Recognition of a DUF1684 protein by a three-helix minibinder

The site on this DUF1684 domain-containing protein from Chloroflexota posed a problem of mixed chemistry. Aromatic rings lay among charged side chains and exposed loop backbone, so a binder had to cover nonpolar surface while finding partners for the polar groups it shielded from water.

Target sequence: MTPAELEAIRREKDQFFKQHPQSPLEPEQQDRFTGLSYYPYNPDLDLVVTAVPVKDDRRIQIETTTGDTRIYERYARFDFTVDGQPVALTIYDSPHGYFLPFVDAGAPGETYPAGRYVEPELLPDGRFHVDFNQVYNPTCAYNEGWSCPITPSENRVAVHIRAGEKNPEGAWVEVEK

Starting binder, 63 residues: MKNYTRTERFILLQFFRDGNYEEVYKLGGFPPNFDKLSPSKREFVRRQMELFKEFMEELERRQ

Predicted starting complex, target first:
């Protein structure tokens, strides 16, 4: 996607967070909301990749931030390079599409420690479009009322992936109960 | 039938994938930490789970 399209989507998301009745923010957080934090657009992290299907050990039990567990299914794994370093990530399958949770080297200081998410898109030619500029935080990053999957160790990488949403910042993040 | 914008549907699907609520929503329950939340936050979560249920029902009708 283009930088202008990305900025438009981010403005719409900020409006949703601020004003929409289905916002993940409590009303008091909405009142104080000043916007989500993002890395600048990075064209080098808008990828089209060939992923190798996972055929063995497909089921994985994922812990959540509140201690319960979820079952995910490994779909495929792909390799890419970030700043000259090789990286690999697993794409998971769900009834509502493909799902890619990951933790990069920016955690916990710059990026959310339980992981960030993006939805890979399967293209007509069988490759995946993985645009890290569309990476978003789980709702747990905004308040403790939510429960979110914790990224599996296989998707924790030792490089910085500087695209998408960063840790939220502002007075709205820490609202009294 | 509620009209959701493309961006609203995208954001709401992201919350569903968060998604402790996928299993709990289908059973009509609440998140595991629900009883530890303050009364106001419990009411907020309850209201949001009702709205997520409505969204998911609408999404399923459009298949």
């Amino acid at each position: 996607m283009t930088p202008a399209e990305l900025e438009a989507i981010r403005r719409e998301k900020d409006q949703f967070f601020k004003q929409h009745p289905q916002s993940p923010l409590e009303p008091e957080q909405q009142d104080r909301f000043t916007g989500l934090s993002y890395y600048p657009y990075n064209p080098d992290l808008d990828l089209v990749v060939t992923a190798v299907p996972v055929k063995d050990d497909r089921r994985i039990q994922i812990e959540t931030t509140t201690g319960d567990t979820r079952i995910y299914e490994r779909y495929a794994r792909f390799d890419f390079t970030v700043d000259g370093q090789p990286v690999a990530l697993t794409i998971y399958d769900s009834p509502h599409g493909y799902f890619l949770p990951f933790v990069d080297a920016g955690a916990p200081g710059e990026t959310y420690p339980a992981g960030r998410y993006v939805e890979p898109e399967l293209l007509p030619d069988g490759r995946f479009h993985v645009d890290f500029n569309q990476v978003y935080n789980p709702t747990c990053a905004y308040n403790e009322g939510w429960s979110c999957p914790i990224t599996p160790s296989e998707n924790r990488v030792a490089v910085h992936i500087r695209a998408g949403e960063k840790n939220p910042e502002g007075a709205w993040v820490e609202v009294e109960k | 039938m509620k009209n959701y914008t493309r961006t609203e549907r995208f954001i709401l699907l992201q919350f569903f994938r968060d998604g402790n609520y996928e299993e709990v929503y289908k059973l009509g329950g609440f998140p595991p930490n629900f009883d530890k939340l303050s009364p106001s936050k419990r009411e907020f979560v309850r209201r949001q789970m009702e709205l997520f249920k409505e969204f998911m029902e609408e999404l399923e009708r459009r298949q």

All structures and binding outcomes described here were predicted by computation, and none was measured in an experiment.

At the start, the binder's first helix ran past target E12, K13 and F16 toward Y117 and T139, while its third helix lay against target Q22 to P27, G145 and W146. Each step made several swaps together in the parent, meaning the best design up to that point. Swaps always name binder residues.

Step 1. I11M/F15S/P31S changed two first-helix residues and a loop proline. Binder I11 had rested on target K13 and F16, binder F15 on target F16, F17, P24 and T139, and the proline had grazed target G145. The combination was computed to be unfavorable, and the parent stayed. The methionine additionally reached target F17 and P24, whereas S15 met only target W146 and S31 had no lasting partner. The methionine probably filled only part of the space left by the ring.

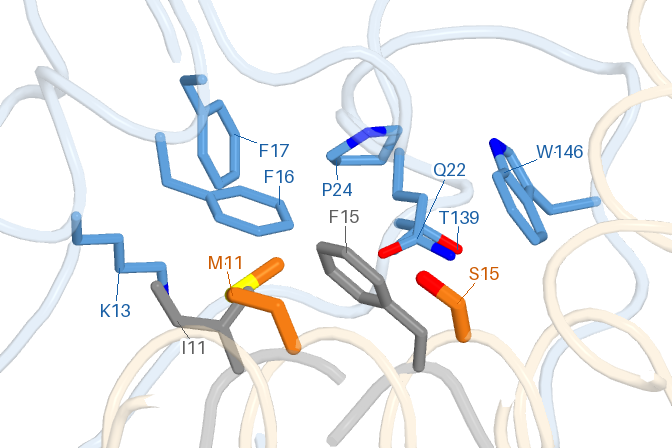
I11M and F15S near target F16, F17, P24 and W146, with old side chains in gray, new ones in orange and target residues in blue. In every panel, a dashed line is a polar contact in that particular model; the discussion ignores those that don't recur across predictions.

Step 2. I11K/R17L added a charge to the first helix where isoleucine had touched target K13 and F16, and removed one farther along. Binder R17 had formed a salt bridge with target E119, hydrogen-bonded to the H96 backbone and leaned on F99. The pair was computed to be strongly unfavorable and was dropped. No reliable binding geometry emerged. Repulsion between the new lysine and target K13 was plausible, but could not be separated from loss of the arginine.

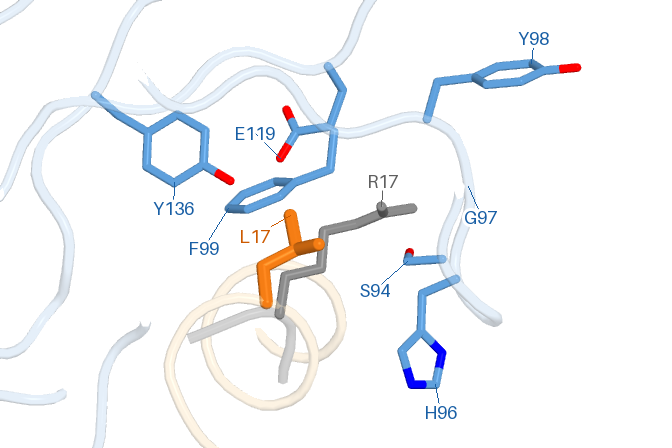
R17L beside target H96, F99 and E119.

Step 3. L12Q/G19W replaced a first-helix leucine lying against target F16 and Q22, and a loop glycine whose backbone hydrogen-bonded to target R70. The result was computed to be unfavorable, leaving the parent in place. The binder's position became uncertain, so contacts could not distinguish a cost of added polarity from one of added bulk.

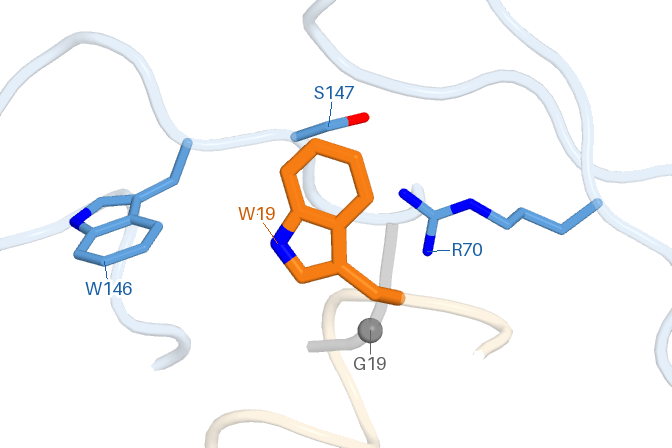
G19W near target R70, W146 and S147.

Step 4. E8L/Q14Y/Q48S altered three hydrogen-bonding side chains. In the first helix, E8 had bonded to target H20 and touched F16, and Q14 had bonded to target K13 and touched Y136. In the third, Q48 had bonded to the backbone of target Q22 and S23. Computed to be strongly unfavorable, the variant was discarded. It could not be placed with confidence, perhaps because polar links were disturbed on both helices at once.

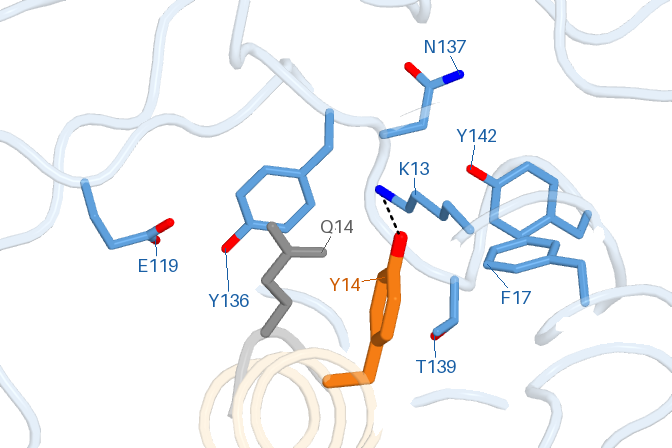
Q14Y among target K13, Y136 and N137.

Step 5. In F16L/D18N/Q48Y, leucine replaced a first-helix ring touching target H96, and tyrosine replaced the glutamine bonded to target Q22 and S23. Binder D18, at the end of the first helix, had hydrogen-bonded to both backbone and side chain of target T139, amid Y117, P138 and C148. The set was computed to be strongly unfavorable and was not kept. No dependable complex was obtained. Asparagine exchanges an acceptor oxygen for a donor group, which may have suited T139 poorly, although either other swap could have contributed.

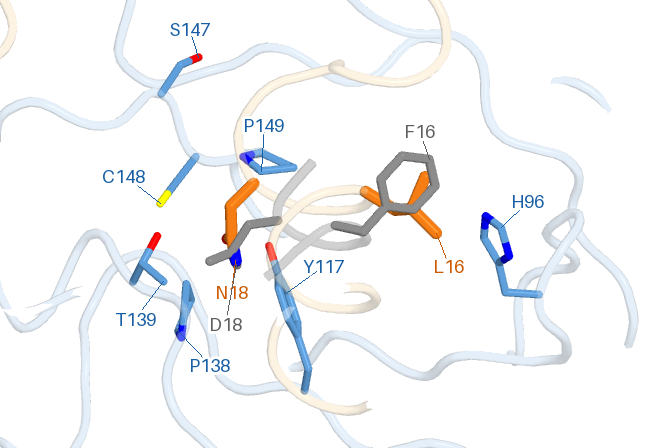
D18N and F16L with target H96, Y117, T139 and C148.

Step 6. F15Y/G19Y/V45I enlarged three residues: the ring lying on target F16, F17, P24 and T139, the glycine bonded to target R70, and a third-helix valine on target G145. Together they were computed to be strongly favorable, and this design became the parent. Binder Y15 hydrogen-bonded to target K13 and touched F17, Y136 and T139, while binder Y19 and I45 both reached target W146. The new hydroxyl bond and the new packing around the tryptophan were plausible contributors, though no swap was tested alone.

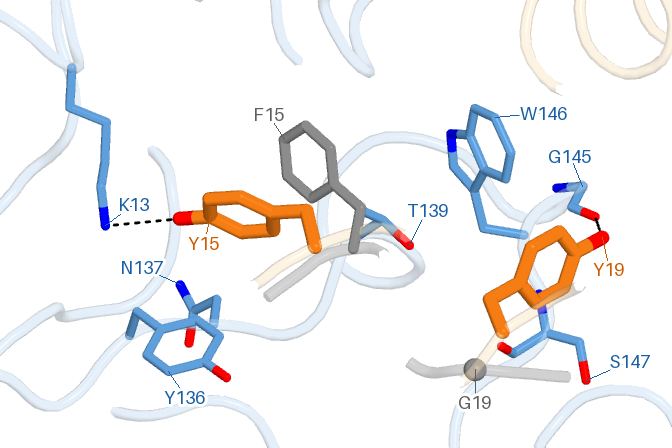
F15Y and G19Y with target K13, Y136, T139 and W146.

Step 7. K41Y/Q48N acted on the third helix. Binder K41 had paired with target E26, and Q48 had hydrogen-bonded to the backbone of target P21, Q22 and S23 while resting on W146. The change was computed to be strongly unfavorable, so the parent was retained. The model gave no trustworthy arrangement. Tyrosine could not supply the salt bridge, and asparagine, one methylene shorter than glutamine, may have fallen short of the target loop.

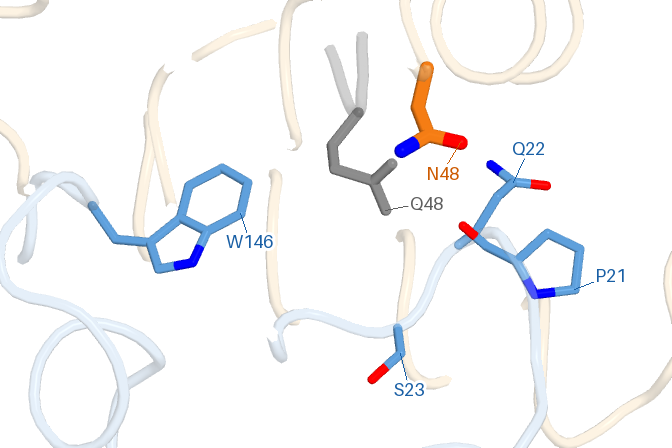
Q48N laid onto the earlier design's pose, beside target P21, Q22, S23 and W146.

Step 8. T7I/F16K/R17P changed the first helix, where T7 had hydrogen-bonded to target E12. In this parent, binder F16 and R17 had no persistent contacts. The set was computed to be about neutral and was not adopted. The binder shifted: I7 met target F16, K16 paired with target E119 and bonded to the H96 and Y98 backbone, and P17 touched target F99, Y117 and P149. These gains may have offset losses such as the bond from binder E8 to target H20.

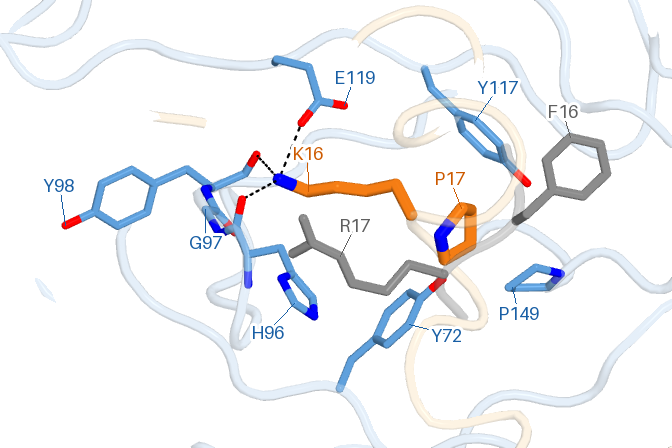
R17P and F16K near target H96, Y117, E119 and P149, with the old binder laid onto the new pose.

Step 9. E8R/Y15K/F16Y put positive charges in place of the glutamate bonded to target H20 and the tyrosine bonded to target K13, and added a hydroxyl to the unengaged ring next door. This variant was computed to be strongly unfavorable and was set aside. In a shifted pose, R8 and K15 both formed salt bridges with target E12, and Y16 hydrogen-bonded to it. The new ion pairs apparently did not repay the loss of the original packing and hydrogen bonds.

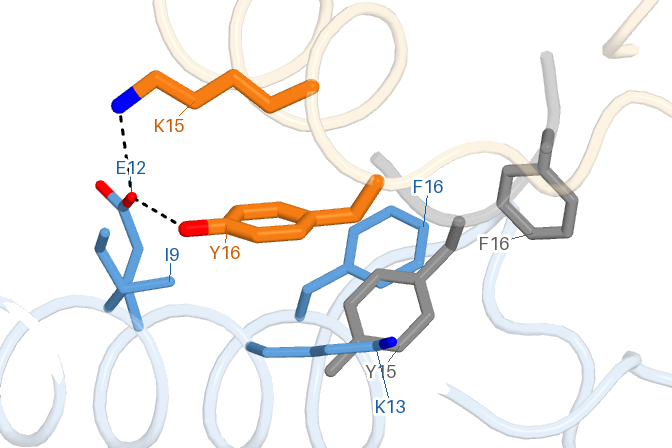
Y15K and F16Y near target E12, K13 and F16, with the old binder laid onto the new pose.

Step 10. E8T/Q14N shortened the side chains bonded to target H20 and K13, respectively. Although both remained polar, the swaps were computed to be strongly unfavorable, and the parent stood. Binder T8 touched target F16 and binder N14 touched target E119, but neither kept its hydrogen bond. This suggested that reach mattered as well as polarity.

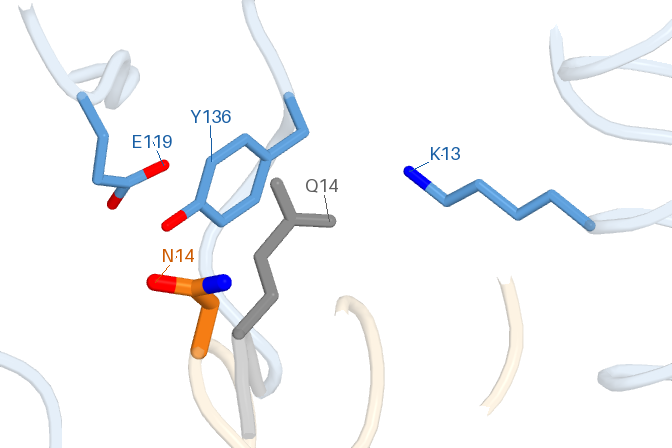
Q14N with target K13, E119 and Y136.

Step 11. F44R/F52L removed two rings from the third helix. Binder F44 had covered target P24 to P27 and W146, whereas F52 had only brushed target Q22. The exchange was computed to be strongly unfavorable and went no further. The binder moved, and R44 hydrogen-bonded to target Q30 and the P21 and L25 backbone, keeping P27 but losing W146. Binder L52 made no stable contact. Lost aromatic packing at position 44 seemed the likelier cause.

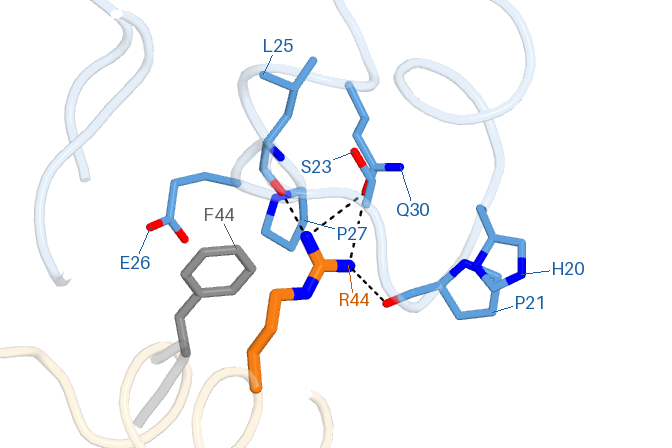
F44R beside target P21, L25, P27 and Q30.

Step 12. E8Y/Y15F/M49R replaced the glutamate at target F16 and H20, removed the hydroxyl from the tyrosine bonded to target K13, and charged a third-helix position with no regular target partner. The outcome was computed to be strongly unfavorable, and the parent remained. With no well-defined complex, the contacts offered no explanation. Phenylalanine at position 15 had allowed a defined pose at the start, so that reversion may not have been the whole cause.

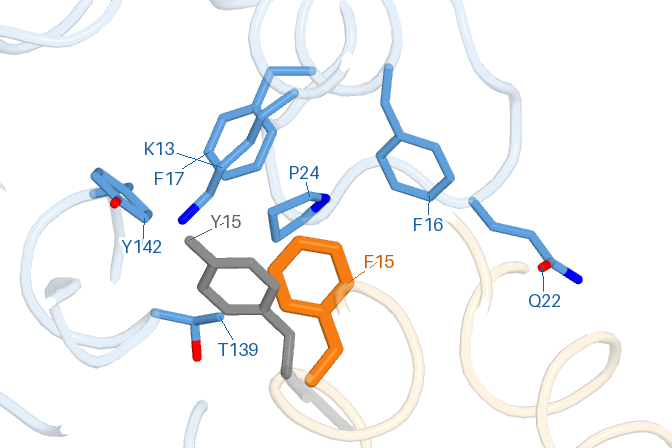
Y15F among target K13, F16, F17 and T139.

Step 13. Y19N/K41R/F44I exchanged the loop tyrosine on target W146, the lysine paired with target E26, and the ring spanning target P24 to P27 and W146. These swaps were computed to be strongly unfavorable and were abandoned. In the altered pose, N19 bonded to target T139 and still touched W146, and R41 kept the salt bridge while bonding to target N143 and the P24 backbone. Binder I44 merely skimmed the surface. As in step 11, extra hydrogen bonds apparently could not replace the ring at position 44.

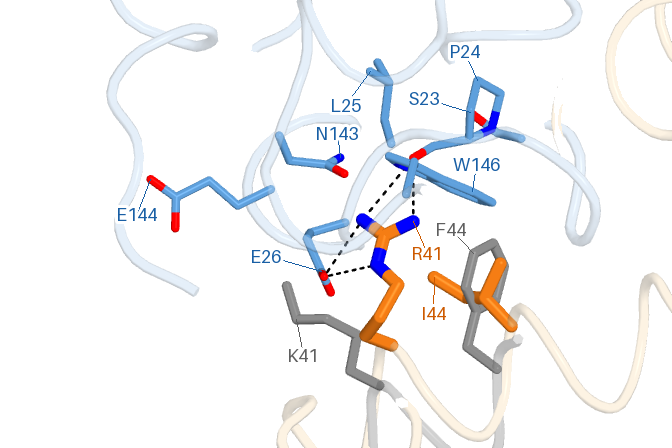
F44I and K41R near target P24, E26, N143 and W146, with the old binder laid onto the new pose.

Step 14. I11L/L37M/I45V traded one nonpolar residue for another at each site. Binder I11 had touched target K13 and F16, loop residue L37 had touched target G145, and I45 had lain on target G145 and W146. Conservative as it looked, the set was computed to be strongly unfavorable and was rejected. The binding mode was left unresolved. Side-chain shape may have mattered, but the responsible position could not be identified.

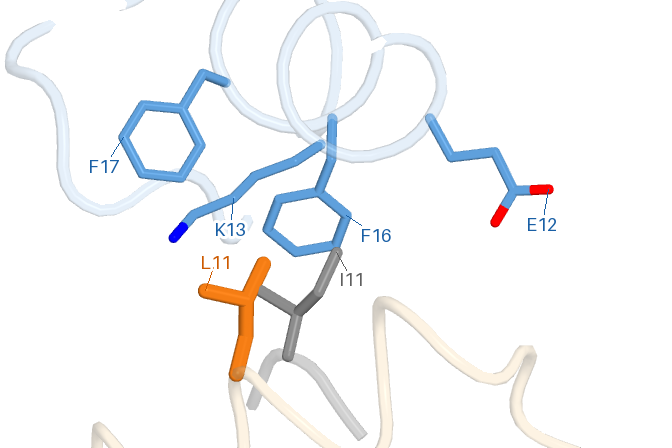
I11L beside target E12, K13, F16 and F17.

Step 15. S38R/M49L changed a loop serine in glancing contact with target K177 and the unengaged third-helix methionine. Binding was computed to be essentially unchanged, and the parent was kept. Binder R38 formed a salt bridge with target E26, and L49 reached target W146. Elsewhere, binder E8 and Q14 lost their bonds to target H20 and K13, possibly cancelling the gains.

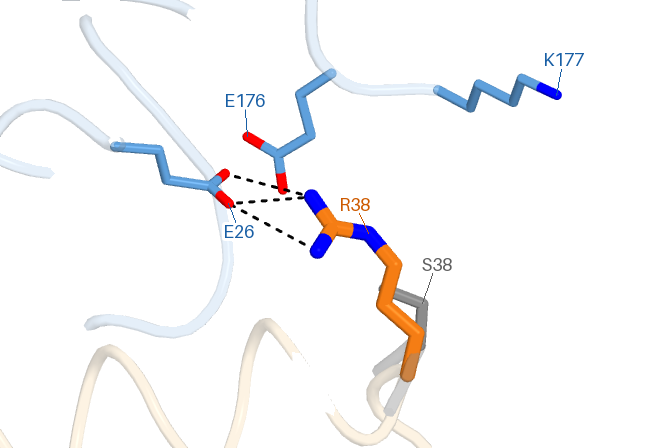
S38R with target E26, E176 and K177.

Step 16. R17Y/Y19S placed a ring where the first-helix arginine had lacked a steady partner and removed the loop ring lying on target W146. The pair was computed to be favorable and was carried forward. The binder shifted, with Y17 resting on target F99 and hydrogen-bonding to target S94 and, through its own backbone, R70. Binder S19 only grazed target R70 and S147, while Y15 now touched target W146 and bonded to the Q22 backbone. The benefit probably reflected this rearrangement, in which Y15 took over contact with the tryptophan.

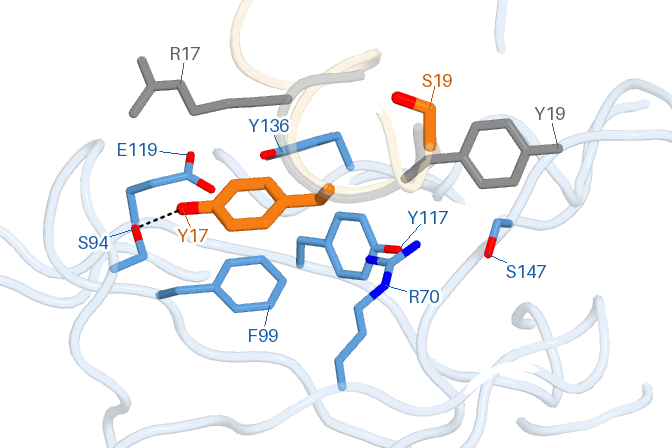
R17Y and Y19S near target R70, S94, F99 and S147, with the old binder laid onto the new pose.

The design from step 16 was the best overall. It differed from the start by F15Y/R17Y/G19S/V45I, its interface was confidently modelled, and its binding was computed to be far more favorable.

Final sequence: MKNYTRTERFILLQYFYDSNYEEVYKLGGFPPNFDKLSPSKREFIRRQMELFKEFMEELERRQ

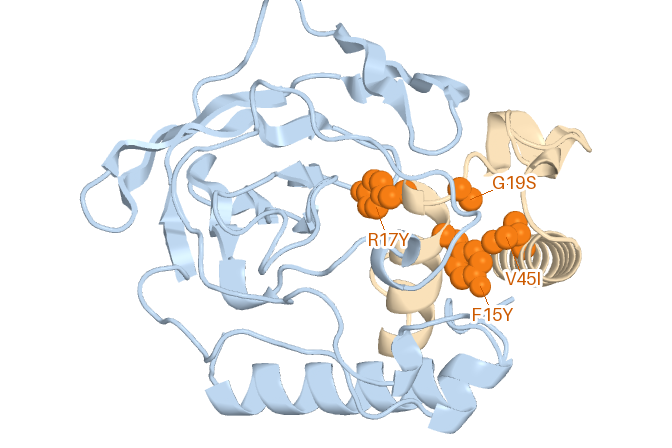
The whole final complex, with the target in pale blue, the binder in pale orange and side chains that differ from the start as orange spheres.

The predictions favored a binder that surrounded target W146, finally with Y15, F44, I45, Q48 and M49. On the third helix this meant a ring at 44, isoleucine at 45 and a glutamine at 48 long enough to reach the target backbone, with K41 facing target E26. On the first helix they favored isoleucine at 11 against target F16, aspartate at 18 bonded to target Y117 and T139, and tyrosines at 15 and 17 that combined packing with hydrogen bonding. Position 19 could be small alongside Y17.

The predictions disfavored sets that removed the ring at binder position 15 or 44, or replaced I11, D18 or Q48. Sets altering binder E8 or Q14 also fared poorly, although the original hydrogen bonds of both were absent from the final model. Because swaps always came in groups, these preferences remained inferences. Across them, added salt bridges gave no clear predicted gain, and were a poor trade for well-fitted aromatic packing.